The target is DhaS, the transcriptional activator of dihydroxyacetone kinase, and the binder is a 65-residue, three-helix minibinder.

Target sequence: MSNSIITKKALAKSLKKLMNSIPLNKISVKEIVNNCGLNRQTFYYHFQDIYNLLEWIYETEAVESISQYRSYNTWTDGFQKIFNYIESNRRFCMNTLNSLGKNHLDSYLYTVTYDLIIGVVNEVSQNMRATEDNKKFIANFYTLAFTGLVIQWMNGGMKEDSHKIIEKLSELVEGNFMRALERYEKDA
Starting design: SDEEEVARLRRVLERLADRAGGPRAEPAVLFGAMIAVALTPDPDRRRRYERLAAELVRRIRRRRQ

Folding the sequences together gives this model.
């Protein structure tokens, strides 16, 4: 791990810790560097401002999340891990949602969800005559639907059990397709 | 050919089912087949994919009885 990455991670850990108790708009660069034993010059060498550090945090955590999700057996298991990330980082994520940095959380959710769904699309469509535009369209449709549900859940205070949300999504998708399949059961 | 494409989709769906295992096998087949159907403009091929999915679901359900 390079010295630059070690420093960026120290600044990131400091900001995440502060965001557990202090609204993002009330956190200063001075507080961030003091909390991890660095100085303002070191901060500005790596980041333009606090929101640039926040962006780096979500981008870095998106990469880590994608690595974890690829080790699971189903797309619904992957979706559950997205909910688990938000729940495990509740104060940090809620602070972000209520701040000028909300778009970085939105980008995190889109990036990790899209990677999950496009992976299934690509596996299913191997050697099909499907265009890349159509594959991306389908993946984007499901990504927008799922991320919208996650944001709605967060805005509602994260009260509903995430397992139930995923079960409802799965039932909706399966129910529509199962009705189409029932006509072939009568032919058997 | 259509037979080759259906055979390839069968292998993919079977792998998705095996990887999911247990109660997750049927949902995995359904989601994969739905994607394949959505990607296919030809109505005859869509019907063949749907028949394949129905067959695989019946097979999975019989194994759980």
């Amino acid at each position: 791990m390079s010295n630059s990455i070690i420093t960026k991670k120290a600044l990131a850990k400091s900001l995440k810790k502060l965001m557990n108790s202090i609204p993002l708009n009330k956190i200063s660069v001075k507080e961030i560097v003091n909390n991890c034993g660095l100085n303002r010059q070191t901060f500005y060498y790596h980041f333009q401002d606090i929101y640039n550090l926040l962006e780096w945090i979500y981008e870095t955590e998106a990469v880590e999340s994608i690595s974890q999700y690829r080790s699971y057996n189903t797309w619904t298991d992957g979706f559950q891990k997205i909910f688990n990330y938000i729940e495990s980082n509740r104060r940090f994520c809620m602070n972000t949602l209520n701040s000028l940095g909300k778009n970085h959380l939105d980008s995190y959710l889109y990036t990790v969800t899209y990677d999950l769904i496009i992976g299934v699309v690509n596996e299913v469509s191997q050697n099909m005559r499907a265009t890349e535009d159509n594959k991306k369209f389908i993946a984007n449709f499901y990504t927008l639907a799922f991320t919208g549900l996650v944001i709605q859940w967060m805005n509602g205070g994260m009260k509903e059990d995430s397992h139930k949300i995923i079960e409802k999504l799965s039932e909706l998708v399966e129910g529509n397709f199962m009705r189409a399949l029932e006509r072939y059961e009568k032919d058997a | 050919s259509d037979e080759e494409e259906v055979a390839r989709l069968r292998r993919v769906l079977e792998r998705l089912a095996d990887r999911a295992g247990g109660p997750r096998a049927e949902p995995a087949v359904l989601f994969g087949a739905m994607i394949a159907v959505a990607l296919t403009p030809d109505p005859d091929r869509r019907r063949r994919y749907e028949r394949l999915a129905a067959e695989l679901v019946r097979r999975i359900r019989r194994r759980r009885q």

Helix 2 of the binder does most of the work. Its Phe31 rests on the target's Trp75, Val120 and Val173, while Leu30, Ala33, Met34 and Val37 meet the target's Phe177, and Leu39 reaches Ala130, Asn134, Lys135 and Ile138. Helix 1 contributes Arg19, which pairs with the target's Glu123, and helix 3 lies along the target's Phe177 and Tyr184. Both the structures and the binding outcomes here are computed from modelled interfaces; none is measured. Each mutant is compared with the best sequence so far, the parent sequence, and replaces it only if predicted to bind better.

## Ala28Thr

The first substitution is Ala28Thr, on helix 2. Ala28 makes no steady contact with the target, though the target's Thr74 and Trp75 are nearby.

Ala28Thr, applied to this binder, yields a looser predicted binder of the target, so Ala28 stays. The model does not place the threonine with confidence. Perhaps there is little room for a larger, more polar side chain, but the contacts do not settle it.

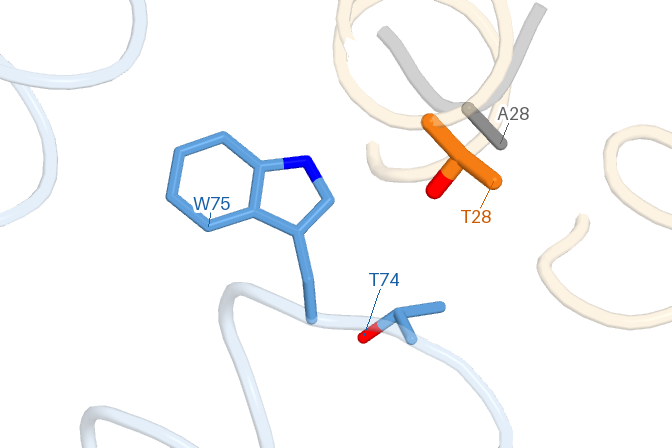
Ala28Thr in close-up, with the old side chain in gray, the new one in orange and the target's Thr74 and Trp75 in blue. Only one of the repeated predictions is pictured each time, with dashes for its possible hydrogen bonds; a bond that most other predictions lack is treated as absent in the text.

## Leu30Asn

Leu30Asn also falls on helix 2. Leu30 lies against the target's Glu174, Phe177 and Met178, a largely greasy patch.

Leu30Asn is probably looser than the parent sequence, by prediction, and is dropped. The asparagine has no reliable modelled position. A likely reason is polarity: an amide is a poor substitute for leucine beside Phe177 and Met178.

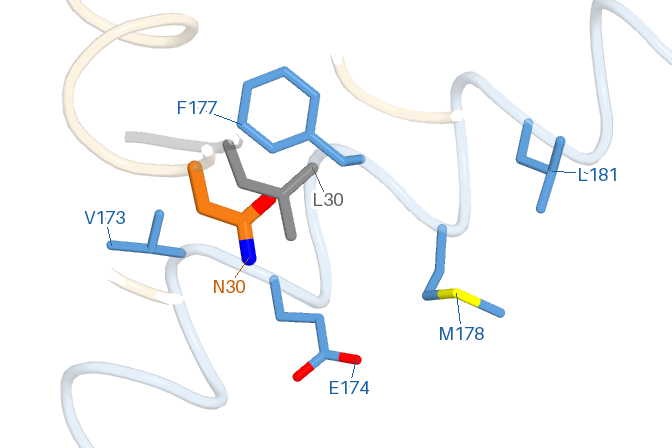
Leu30Asn beside the target's Val173, Glu174, Phe177, Met178 and Leu181.

## Arg24Glu

Arg24Glu reverses a charge at the start of helix 2, where Arg24 hydrogen-bonds to the target's Thr76.

With Glu24 in place, the binder is predicted to outperform the parent sequence by a wide margin, and it becomes the new parent. Glu24 now hydrogen-bonds to the target's Thr74, and the backbone of the binder's Pro27 gains a hydrogen bond to Trp75. Those contacts may help, but they are only a partial explanation, since Glu24 also sits near the like-charged Asp77 and a few contacts elsewhere are lost.

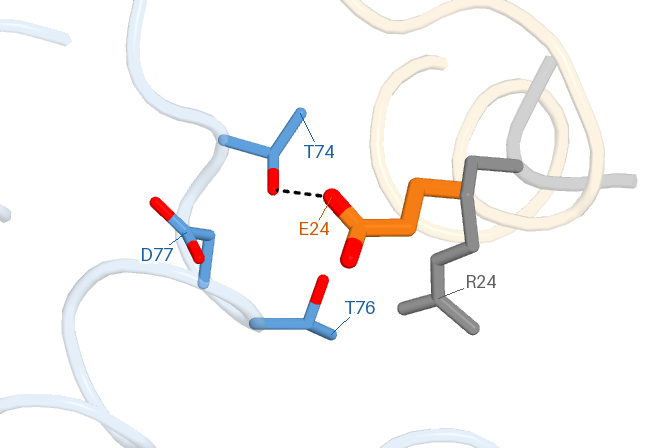
Arg24Glu with the target's Thr74, Thr76 and Asp77.

## Arg8Ala

Arg8Ala trims a long, charged side chain on helix 1. Arg8 has only marginal contact with the target's Asn127.

Arg8Ala, applied to this binder, yields a tighter predicted binder of the target and is carried forward. Ala8 rests against Asn127, and the binder's Ala36 now meets the target's Met128. The smaller residue may allow a closer fit here.

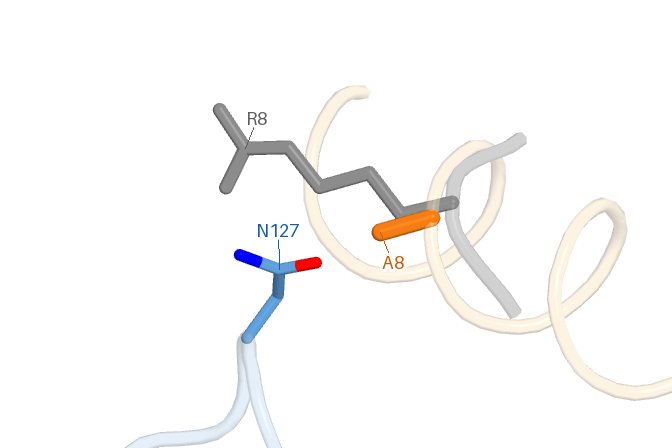
Arg8Ala next to the target's Asn127.

## Glu5His with Leu39Ile

Two substitutions come together: Glu5His on helix 1 and Leu39Ile on helix 2. Glu5 lies at the edge of contact with the target's Asn127 and Arg129. Leu39 nestles among Ala130, Asn134, Lys135 and Ile138.

The pair is probably much looser than the parent sequence, by prediction, and is rejected. Neither new side chain is modelled with confidence. Histidine gives up a negative charge near Arg129, and isoleucine changes leucine's shape; which matters more cannot be told from this mutant.

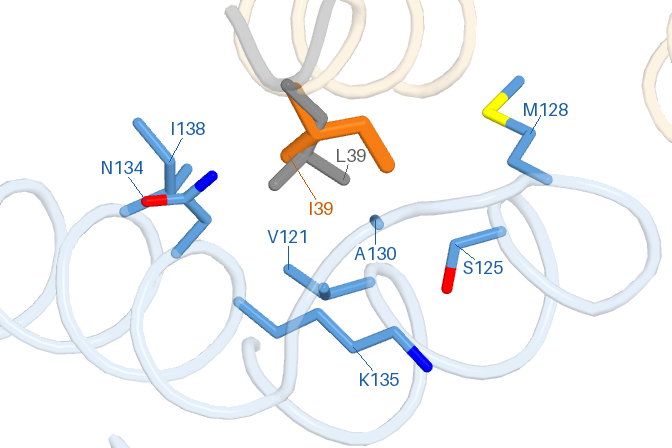
Leu39Ile among the target's Val121, Ser125, Met128, Ala130, Asn134, Lys135 and Ile138.

## Ala53Met with Ala54Phe

Ala53Met and Ala54Phe enlarge two neighbours on helix 3. Ala53 touches the target's Phe177; Ala54 touches Ala180, Leu181 and Tyr184.

With both in place, the binder is predicted to underperform the parent sequence badly, and the alanines remain. The model settles on no clear position for either new residue. Size is the probable difficulty, as both alanines already lie against the target, but the two effects are not separated.

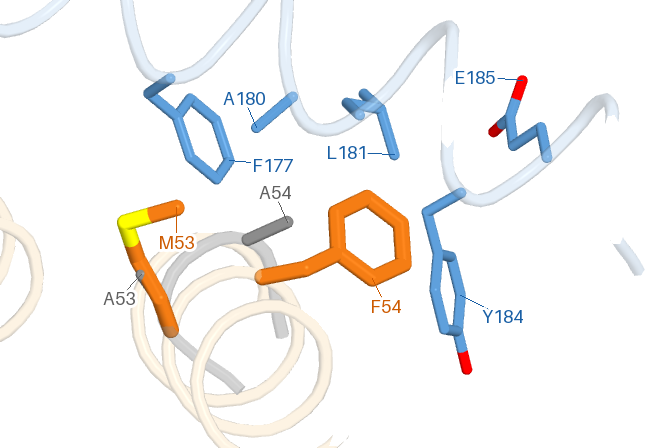
Ala53Met and Ala54Phe facing the target's Phe177, Ala180, Leu181, Tyr184 and Glu185.

## Arg19Ser with Leu39His

Arg19Ser, on helix 1, is paired with Leu39His, on helix 2. Arg19 forms a salt bridge with the target's Glu123 and lies against Asn73. Leu39 occupies the same Ala130 to Ile138 patch as before.

This pair, applied to the binder, yields a far looser predicted binder of the target, and the parent is kept. Both replacements are poorly defined in the model. Serine cannot supply arginine's charge, and histidine is more polar than leucine; either loss could contribute.

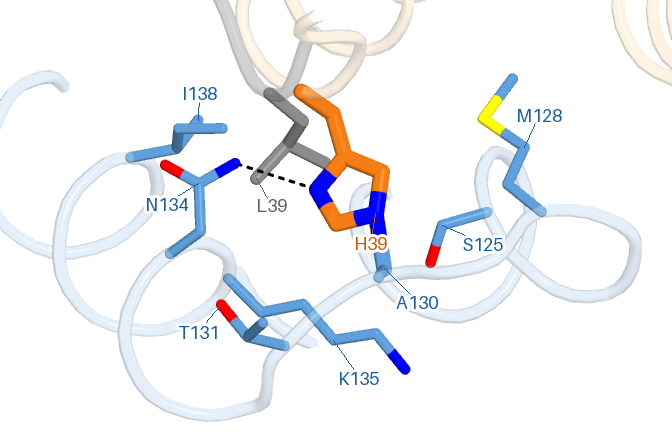
Leu39His near the target's Ser125, Met128, Ala130, Thr131, Asn134, Lys135 and Ile138.

## Ala36Met

Ala36Met lengthens a helix 2 side chain that rests on the target's Met128.

Ala36Met is probably far looser than the parent sequence, by prediction, and is not kept. Yet Met36 touches both Val124 and Met128, and the binder's Leu9 and Tyr49 also gain contact with Met128. Leu39 loses Ile138, and Glu55 loses Tyr184. The contact changes do not explain so large a drop; crowding by the bigger side chain is one possibility.

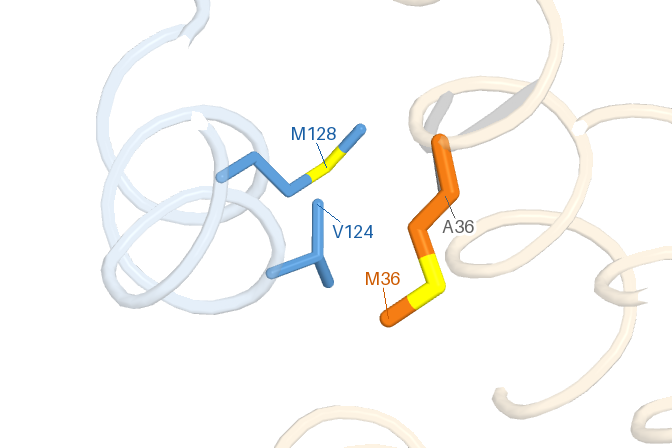
Ala36Met with the target's Val124 and Met128.

## Ala36Trp

Ala36Trp puts a large aromatic ring at the same position, again replacing an alanine that touches the target's Met128.

With Trp36 in place, the binder is predicted to underperform the parent sequence by a wide margin, and Ala36 is retained. The ring has no dependable modelled placement. Its bulk is the simplest suspect.

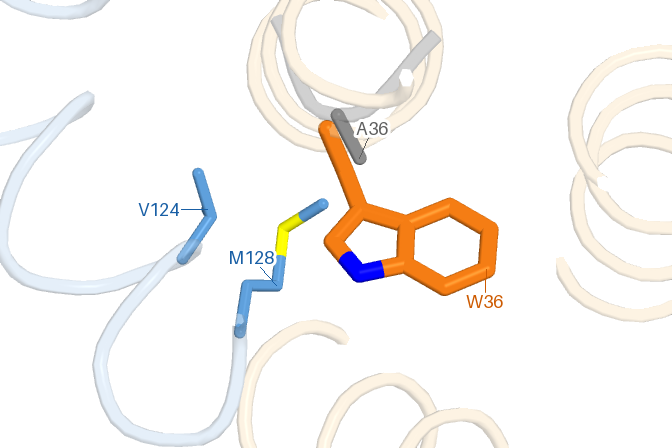
Ala36Trp with the target's Val124 and Met128.

## Ala38Gln with Glu50Leu

Ala38Gln on helix 2 is combined with Glu50Leu on helix 3. Ala38 touches the target's Ile138, and Glu50 lies against Phe177.

The pair, applied to this binder, yields a tighter predicted binder of the target and becomes the parent. Gln38 hydrogen-bonds to Tyr142, while Leu50 spreads over Phe177, Ala180, Leu181 and Tyr184. Leucine's greasy character plausibly suits that surface better than a charge, though the gain belongs to the pair and cannot be divided.

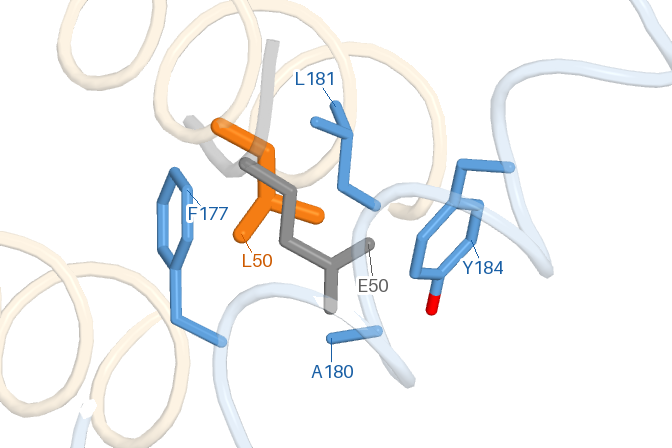
Glu50Leu against the target's Phe177, Ala180, Leu181 and Tyr184.

## Arg15His with Ala36Tyr

Arg15His on helix 1 accompanies Ala36Tyr on helix 2. Arg15 pairs with the target's Glu123; Ala36 touches Met128.

The double mutant is probably far looser than the parent sequence, by prediction, and is set aside. Tyr36 reaches Val124 and Met128, but His15 has only slight contact with Glu123, and the binder's Asp2 and Glu5 both lose salt bridges to Arg129. Weaker charge pairing may contribute, alongside the bulk at position 36.

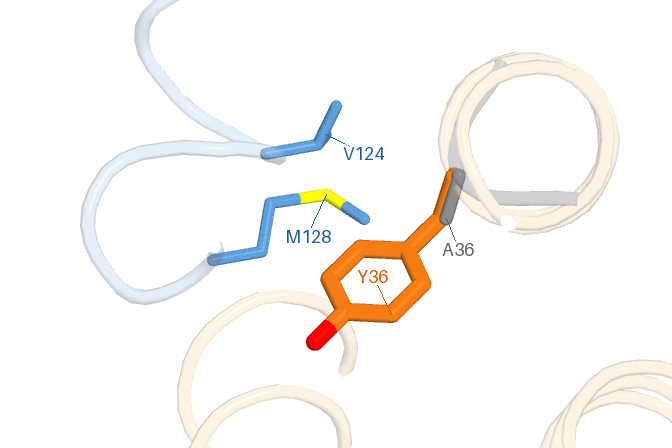
Ala36Tyr with the target's Val124 and Met128.

## Ala28Trp

Ala28Trp returns to position 28, where alanine lies just within reach of the target's Trp75.

With Trp28 in place, the binder is predicted to underperform the parent sequence heavily, and Ala28 stays. The new ring covers Trp75, Thr76, Phe79 and Val120, and its side chain hydrogen-bonds to the backbone of Thr76. However, Glu24 loses Thr74 and Pro27 loses Trp75. The large ring may displace these neighbours.

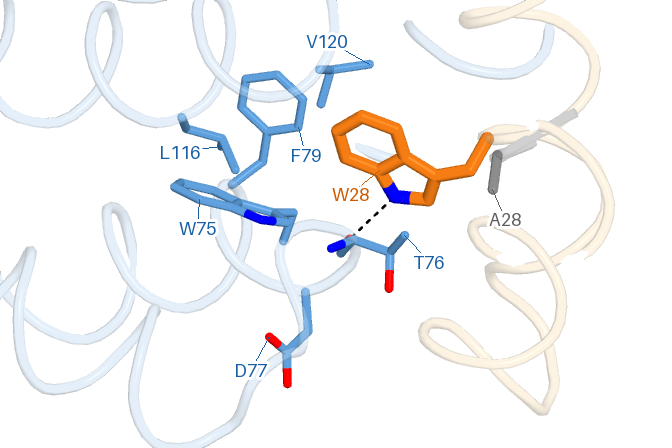
Ala28Trp among the target's Trp75, Thr76, Asp77, Phe79, Leu116 and Val120.

## Phe31Ser

Phe31Ser removes the aromatic ring at the centre of helix 2. Phe31 contacts the target's Trp75, Ile117, Val120, Tyr142 and Val173.

Phe31Ser, applied to this binder, yields a far looser predicted binder of the target, so Phe31 is kept. Ser31 manages a hydrogen bond to Trp75 and contact with Glu174. That probably cannot replace a large aromatic surface in a greasy pocket.

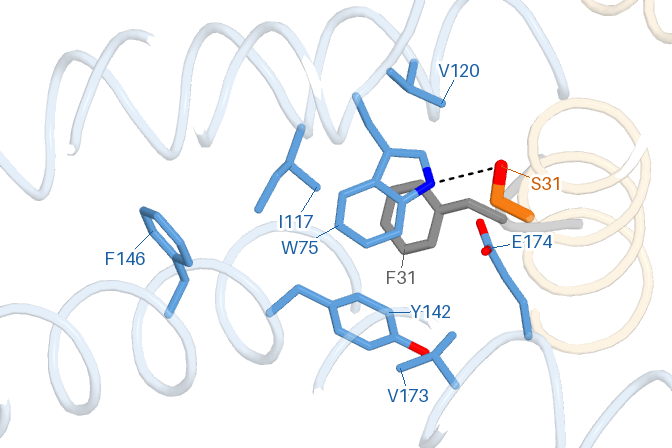
Phe31Ser with the target's Trp75, Ile117, Val120, Tyr142, Phe146, Val173 and Glu174.

## Asp2Thr

Asp2Thr removes a negative charge near the start of helix 1, where Asp2 forms a salt bridge with the target's Arg129.

Asp2Thr is probably indistinguishable from the parent sequence, by prediction, and the parent is unchanged. Thr2 makes no lasting contact with the target. The salt bridge therefore seems to add little, perhaps because Glu5 also pairs with Arg129.

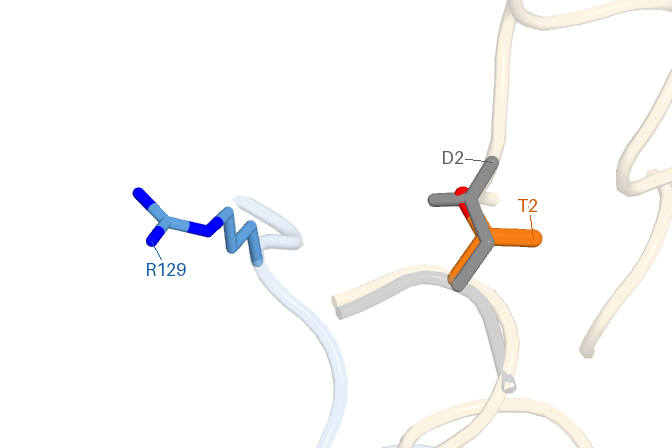
Asp2Thr near the target's Arg129.

## Pro27Gly with Arg45Thr

Pro27Gly on helix 2 is joined by Arg45Thr on helix 3. Pro27 lies against the target's Trp75 and Ser170, and its backbone hydrogen-bonds to Trp75. Arg45 sits near the like-charged Arg129.

With both in place, the binder is predicted to underperform the parent sequence by a wide margin, and neither is adopted. Gly27 keeps the backbone hydrogen bond but loses the side-chain contacts, while Thr45 touches nothing steadily. Lost surface at position 27 is a plausible cause, though the pair leaves this unproven.

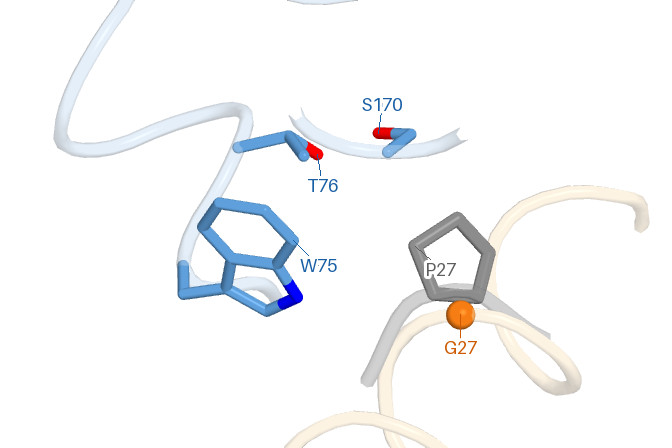
Pro27Gly with the target's Trp75, Thr76 and Ser170.

## What this target wants

The best sequence is therefore the parent carrying Arg24Glu, Arg8Ala, Ala38Gln and Glu50Leu, predicted to be far better than the starting design.

Final design: SDEEEVAALRRVLERLADRAGGPEAEPAVLFGAMIAVQLTPDPDRRRRYLRLAAELVRRIRRRRQ

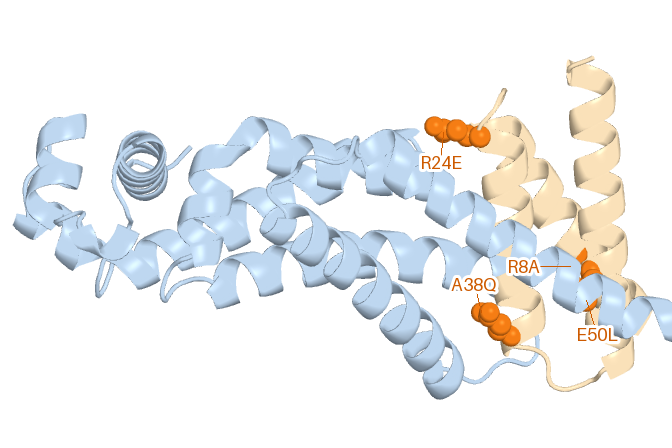
The whole final complex, with the target in pale blue, the binder in pale orange and the side chains that differ from the start as orange spheres.

The predictions favor a greasy helix 2 with a large aromatic residue at position 31, against the target's Trp75, Ile117, Val120, Tyr142 and Val173, and leucine at position 30, by Phe177. Leucine also looks best at 39, although both replacements there came with another substitution. Positions 28 and 36 favor alanine: every larger residue tried was predicted to be worse, even when it gained contacts. Alanines 53 and 54 probably need to stay small too, though they were only changed together.

Around the rim, glutamate is favored at 24, near Thr74, and alanine at 8, by Asn127. Glutamine at 38 and leucine at 50 are favored as a pair. Arg19 and Arg15 offer positive charge to the target's Glu123, and proline at 27 covers Trp75, but the evidence for all three comes from paired changes. The salt bridge from Asp2 appears dispensable. The things to avoid are bulk where helix 2 runs close to the target, and polar side chains in place of its greasy ones.